# Minibinder design against a DUF2384 domain-containing protein

A phenylalanine near the N-terminus stands out in this site, an aromatic side chain among lysines and arginines. Beyond it lies a largely helical surface that mixes aliphatic, polar and charged residues. The target is a DUF2384 domain-containing protein from Erythrobacteraceae, possibly a single domain of it. All structures and binding outcomes here are computed, and none comes from an assay.

Target sequence: MKFRRSHTEKLAPDSARRQGNITRLALTLLGRETAIDFLNSENASLGARPLDLAIASEDGCASVEAELGRMTCRQPGAR

Starting binder sequence: MVSIEELIEVLKELLINRIKRAKNGEEAISLLDQYADVFWDMIEREEERNGGYSESAEEIAEKYIEEMEDAVEYFIEKIEKR

In silico complex, binder last:
């Protein structure tokens, strides 16, 4: 007998939203392969895997968003 | 532009990659539950954001959930029966 459960909409809703939002953002900014690598790989700047941070807290998610911005918008003073 | 179908495919790949690194069946099941919640939240948010609800998107999400349940079950059988 296996553990099994119907889909439910209420388990950890804020974490689920953060994960979905960060996945969408990473995919939009980086593309499929890079987003998957980014989200699943330990990031030295963040000190953790980005997906884990986004799931853990709003502050973690904000940190991942900032790192994505730095990765894709690298010309703060360029013309 | 990222479609809901592409988002679902990416979530599937992320879940599979996380399950392969799971230390035991309990962790794999927890990951499935977490990603199922993400799936349904994403569908709900997409309907609100676009105003474009689609029964096809729900069918794709249900298929994804079924596929991921099967993958988790297979993975658990591999690690617990070793």
């Amino acid at each position: 007998m296996k553990f099994r459960r119907s889909h439910t909409e209420k388990l950890a809703p804020d974490s689920a939203r953060r994960q979905g939002n960060i996945t969408r953002l990473a995919l939009t900014l980086l593309g499929r392969e890079t987003a998957i690598d980014f989200l699943n790989s330990e990031n030295a700047s963040l000190g953790a895997r980005p997906l884990d941070l986004a799931i853990a807290s709003e502050d973690g998610c904000a940190s991942v968003e900032a790192e994505l911005g730095r990765m894709t918008c690298r010309q703060p003073g360029a013309r | 532009m990222v479609s809901i179908e592409e988002l679902i495919e990416v979530l599937k790949e992320l879940l599979i990659n996380r399950i392969k690194r799971a230390k035991n069946g309990e962790e794999a099941i927890s990951l499935l539950d977490q990603y199922a919640d993400v799936f349904w939240d994403m569908i709900e948010r997409e309907e609100e954001r676009n105003g474009g609800y689609s029964e096809s998107a729900e069918e794709i999400a249900e298929k994804y959930i079924e596929e991921m349940e099967d993958a988790v079950e297979y993975f658990i059988e591999k690690i617990e029966k070793r």

The binder has 82 residues and three helices. Initially, helix 1 lays L7, V10 and L14 along target R24, L27, I36 and L39, while helix 2 reaches target F3 and hydrogen-bonds to target Q19. Every replacement is in the binder and is judged against the working design, the best one so far.

Round 1. R49Q with E69A leaves predicted binding unchanged. Glutamine removes a helix 2 positive charge from beside target R24 but forms no lasting contact, and position 69 in helix 3 has none before or after. Relieving this repulsion brings no evident benefit, and the pair is dropped.

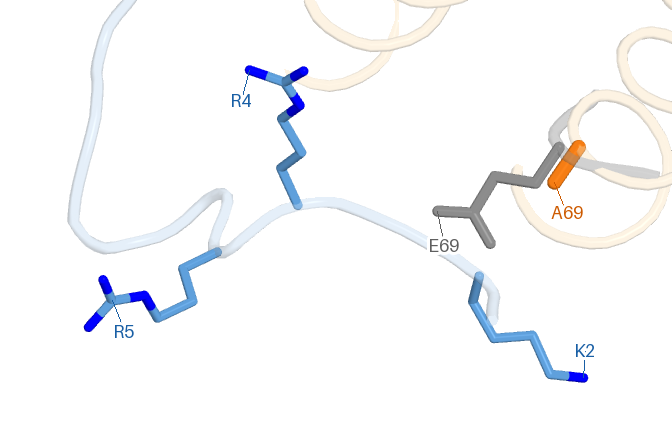
E69A near target K2, R4 and R5, with the old side chain gray, the new one orange and target residues blue. The close-ups each come from a single predicted structure, whose polar contacts are dashed; the text follows the consensus of the predictions, so the two can differ.

Round 2. With R49Y, predicted binding is again unchanged. Tyrosine also removes the like charge near target R24 without engaging the target, which suggests that this repulsion costs little. Binder R49 stays.

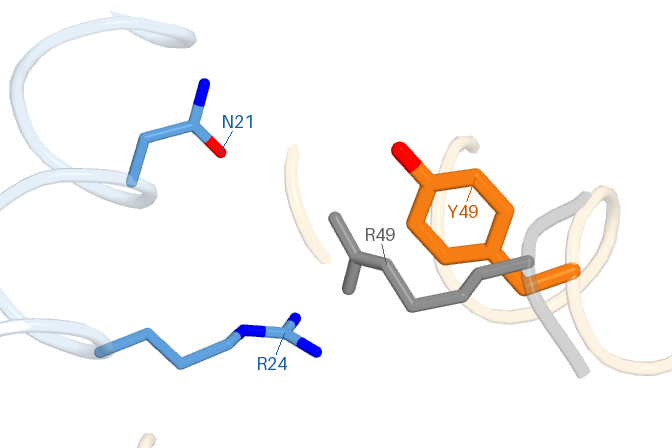
R49Y with target N21 and R24.

Round 3. M42F plus E77S performs about as well as the working design in silico. In helix 2, methionine only grazes target G20, whereas phenylalanine rests against target R24. Position 77 in helix 3 stays out of contact. The added packing yields no clear gain, so neither replacement is kept.

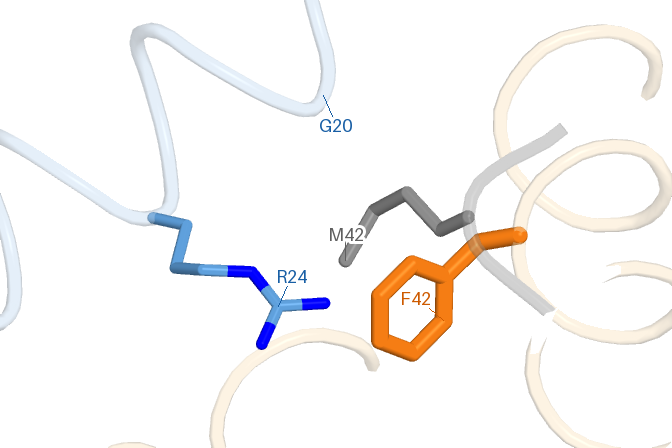
M42F with target G20 and R24.

Round 4. Q34H is predicted to stabilize the complex. Histidine preserves this helix 2 position's hydrogen bond to target Q19 and adds packing against target S15 and A16. A flat, polar ring plausibly suits these small residues by covering them while still serving the amide of Q19. Elsewhere, binder L14 gains target L51 and binder R21 gains packing with target R49, while binder L11 loses target T23. Q34H enters the working design.

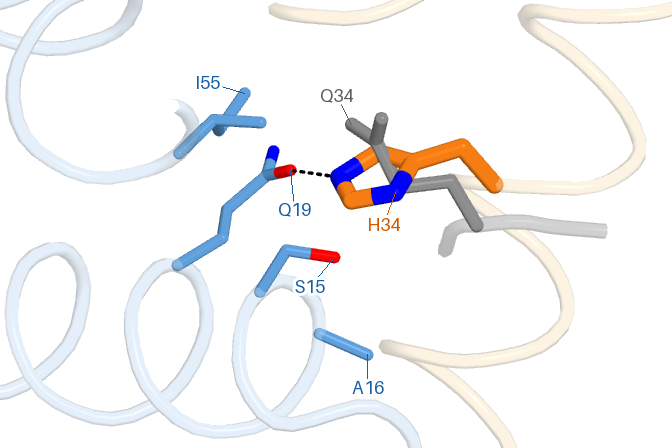
Q34H with target S15, A16, Q19 and I55.

Round 5. L7E makes no appreciable difference to predicted binding. The helix 1 leucine lies across target T23, R24 and L27. Glutamate keeps only R24 but forms a salt bridge with it, which may offset the lost hydrophobic contact. L7 is retained.

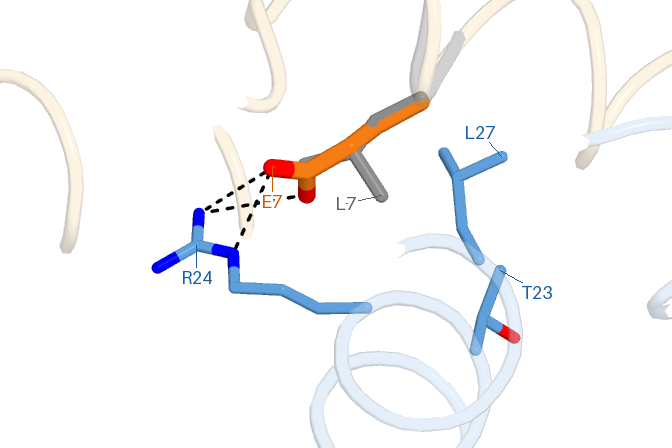
L7E with target T23, R24 and L27.

Round 6. The variant with Y35F and D37E underperforms in silico. Phenylalanine still leans on target Q19 but lacks the hydroxyl for a hydrogen bond. Also in helix 2, glutamate gives up the aspartate's contact with target P13 and only brushes target K10 and A16. Binder E13 loses its salt bridge to target R32, while binder N17 gains target N40. Either replacement could be responsible, and both are discarded.

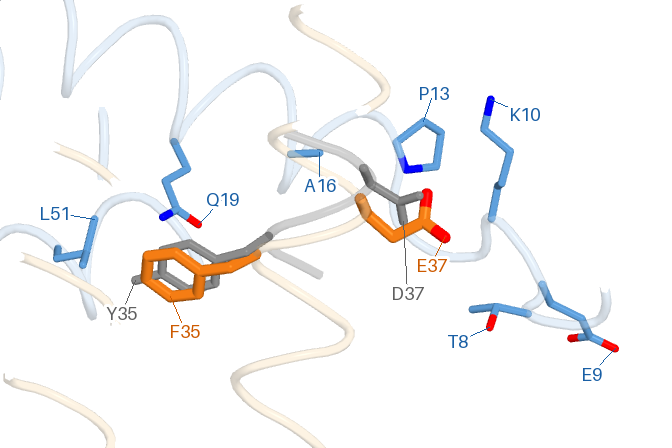
D37E and Y35F with target residues including K10, P13, A16 and Q19.

Round 7. L7R is predicted to bind much more weakly. The variant cannot be placed reliably on the target, so its contacts are unknown. Since leucine and glutamate are both tolerated here, a likely cause is a positive charge pressed against target R24. L7 stays.

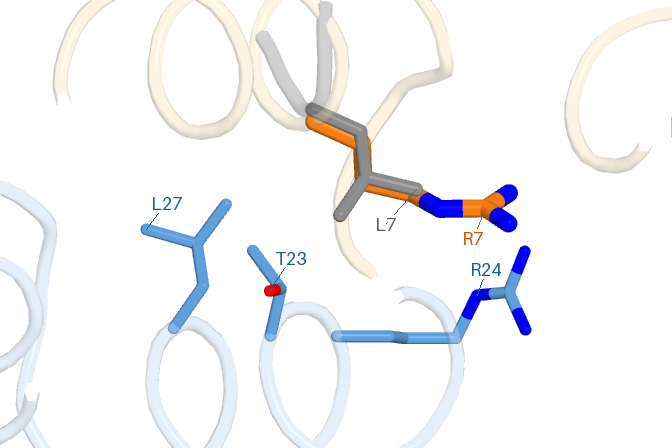
L7R, laid onto the earlier design's pose, with target T23, R24 and L27.

Round 8. Predicted binding is unchanged by D70R. Neither side chain at this helix 3 position engages the target, which probably explains why reversing the charge matters so little. It is not adopted.

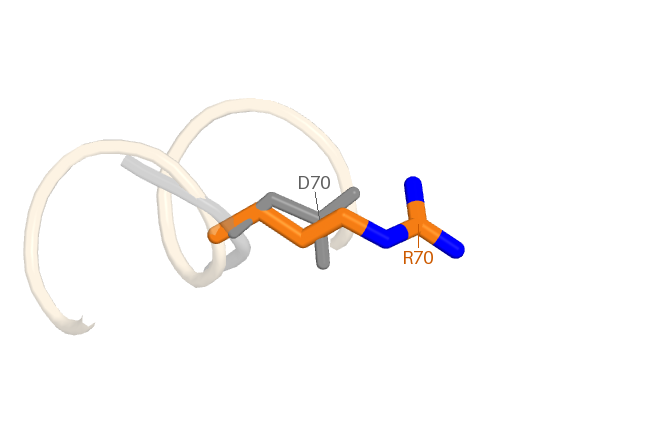
D70R, with no target residue close enough to be drawn.

Round 9. V10F together with W40M is predicted to destabilize the complex severely. The helix 1 valine nestles among target T23, L27, R32 and I36, and phenylalanine extends to target A35 and L39 as well. Methionine in helix 2 loses the tryptophan's contact with target R5. Other contacts shift, with binder L14 leaving target L51 and binder H34 leaving target S15. The larger ring may wedge the binder out of position, but its effect cannot be separated from losing tryptophan. Both are rejected.

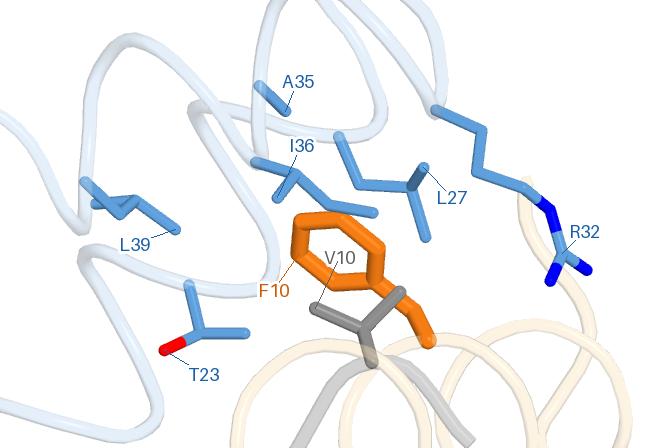
V10F with target T23, L27, R32, A35, I36 and L39.

Round 10. Combining Y35F with W40A reduces predicted binding. F35 has no hydrogen bond to target Q19 and only skims it and target L51, while alanine cannot reach target R5. Binder V10 also loses target R32, and binder D37 loses target P13. Y35 and W40 both look useful, though neither is tested alone, and both remain.

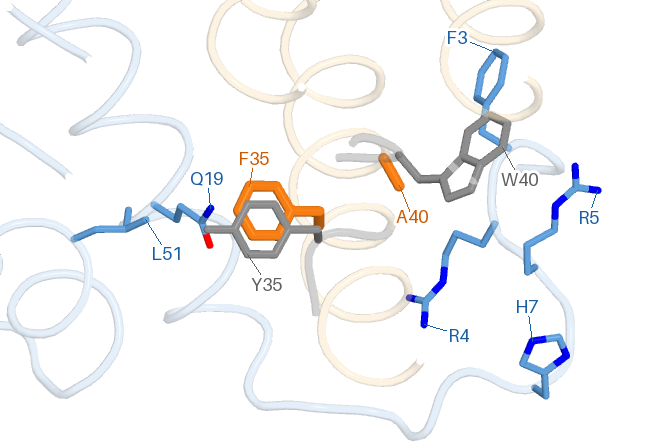
Y35F and W40A with target residues including R5, Q19 and L51.

Round 11. E9K has no clear effect on predicted binding. Glutamate and lysine alike make only glancing contact with target R32 from helix 1, perhaps too little for charge to count. The working design keeps E9.

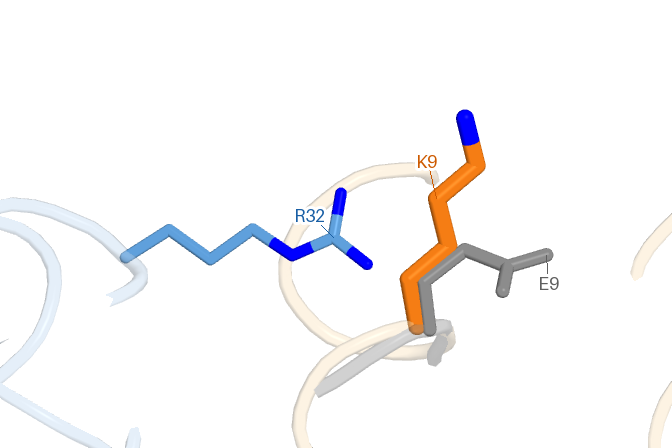
E9K with target R32.

Round 12. The variant carrying V2P and D41Y is predicted to bind more tightly. Proline in the N-terminal loop keeps the valine's contacts with target L27 and T28. In helix 2, aspartate meets only target A12, but tyrosine spreads over target A12, R17, G20 and N21 and hydrogen-bonds to N21. Glycine's lack of a side chain plausibly leaves room for the ring. Binder E9 also gains packing and a salt bridge with target R32. The contacts point toward tyrosine, although its contribution is not isolated. Both join the working design.

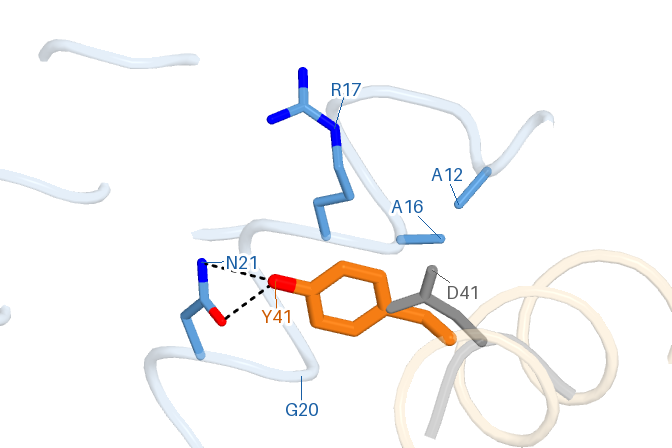
D41Y with target A12, A16, R17, G20 and N21.

Round 13. D37E with E73R leaves predicted binding where it was. This time E37 maintains the contact with target P13. Arginine in helix 3 loses the glutamate's contact with target M1, and binder E9 parts from target R32. Tolerance of D37E here hints that Y35F is the costlier replacement in round 6, though the background differs. Neither is carried forward.

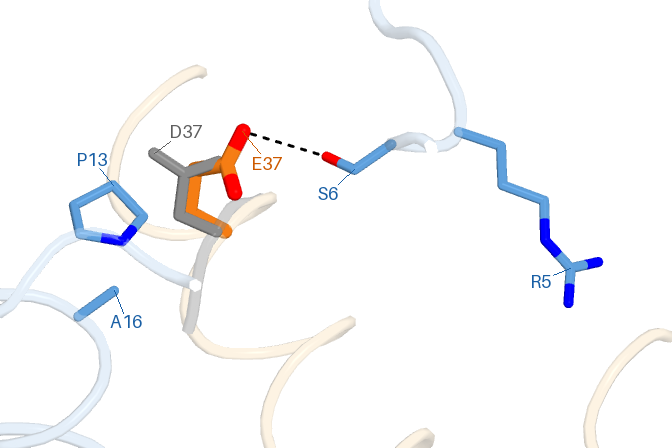
D37E with target R5, S6, P13 and A16.

Round 14. Predicted binding is reduced by M68Q with V72Q. These helix 3 replacements remove the methionine's packing against target F3 and the valine's faint contact with target M1. Polar amides are probably poor partners for this nonpolar patch. In helix 1, E9 loses target R32, and L11 takes over from V10 at target T23. The pair is set aside.

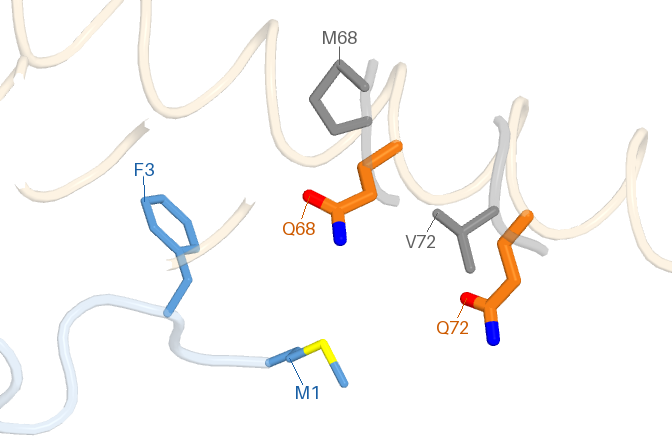
M68Q and V72Q with target M1 and F3.

Round 15. E6K plus L32E underperforms by a wide margin in silico. Position 6 in helix 1 stays at the fringe of target L27, while glutamate in helix 2 abandons the leucine's contact with target F3. Binder Y41 also loses target G20, and new salt bridges to target D52 and R5 do not compensate. A charge in place of hydrophobic cover for F3 is a plausible cause, but E6K may contribute. Neither is kept.

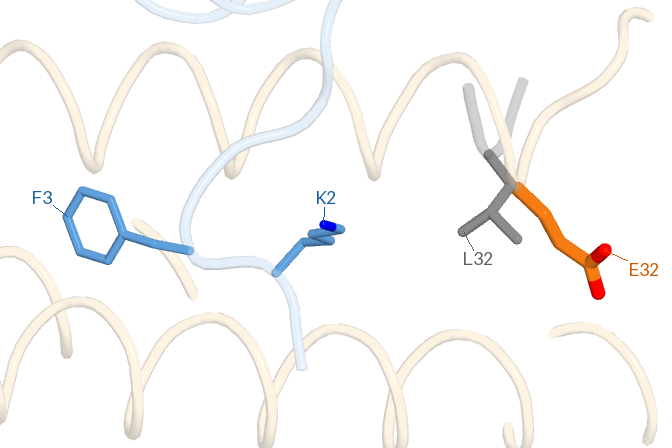
L32E with target K2 and F3.

Round 16. A36K leaves predicted binding essentially unchanged. The helix 2 alanine touches target F3, whereas lysine only brushes target K2. Binder E9 loses target R32 and binder V10 loses target T23. The contacts do not explain why these losses are tolerated. A36 stays.

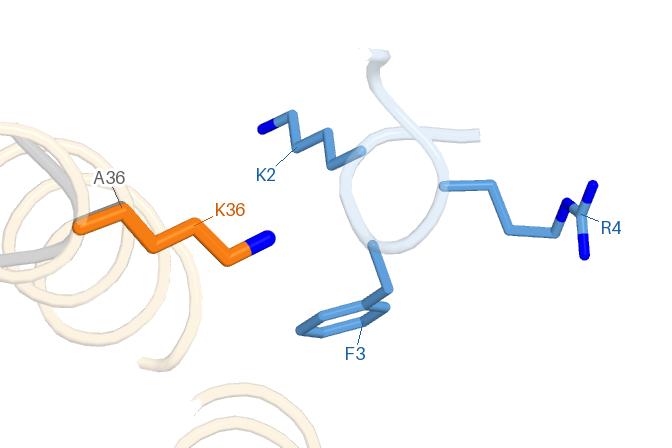
A36K with target K2, F3 and R4.

Round 17. Predicted binding is improved by M1S with N17G. The binder's first residue is out of contact either way, and glycine in helix 1 gives up the asparagine's contact with target N40. Far from both, binder V72 now settles against target F3. A small shift in the binder's seating might be responsible, but the local contacts do not explain the gain. Both enter the working design.

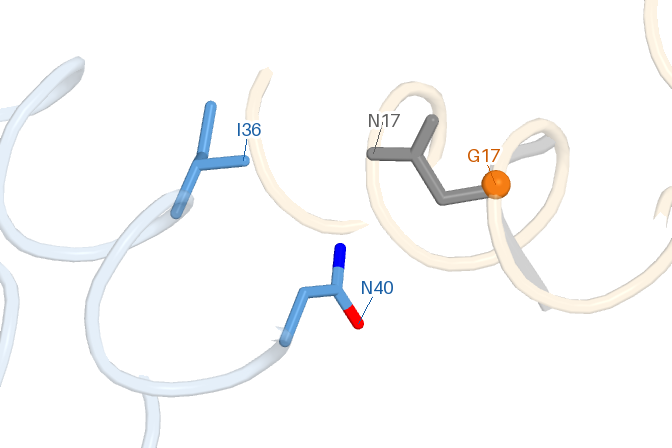
N17G with target I36 and N40.

Round 18. R18S with Y64F is predicted to destabilize the complex. Serine in helix 1 hydrogen-bonds to target R49, where the arginine has no persistent contact, and position 64 in helix 3 remains unengaged. However, binder E13 loses its salt bridge to target R32 and binder V72 loses target F3, suggesting an indirect cost. Both are dropped.

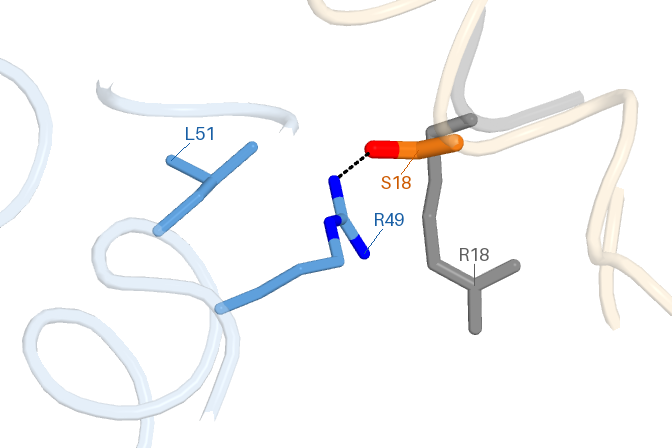
R18S with target R49 and L51.

The best design overall is that of round 17, carrying M1S, V2P, N17G, Q34H and D41Y. It far outperforms the starting binder in silico, and its interface is predicted with confidence.

Final binder sequence: SPSIEELIEVLKELLIGRIKRAKNGEEAISLLDHYADVFWYMIEREEERNGGYSESAEEIAEKYIEEMEDAVEYFIEKIEKR

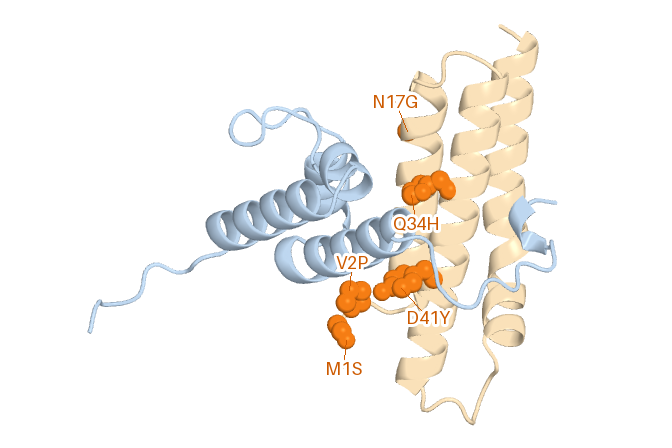
The final complex, with the target pale blue, the binder pale orange and side chains that differ from the start as orange spheres.

For this target, the predictions favor a nonpolar surround for F3, supplied by binder A36, F39, I65, M68 and V72, with L32 nearby. Variants that put polar residues at 32, or at 68 and 72, fare worse, although lysine is tolerated at 36. Along target T23, L27, I36 and L39, they favor modest aliphatic side chains at binder positions 7, 10 and 14. Position 7 also accepts glutamate, but arginine there is best avoided, and a large ring at 10 is suspect.

On helix 2, the predictions favor rings that both pack and hydrogen-bond: H34 and Y35 at target Q19, and Y41 over target G20 and N21. W40 also appears worth keeping. Binder E13 pairs with target R32, and E62 and E69 pair with target R4, but charge changes at binder positions 9, 49 and 70 bring no predicted gain. Extra contacts alone are a poor guide when they come with losses elsewhere in the interface.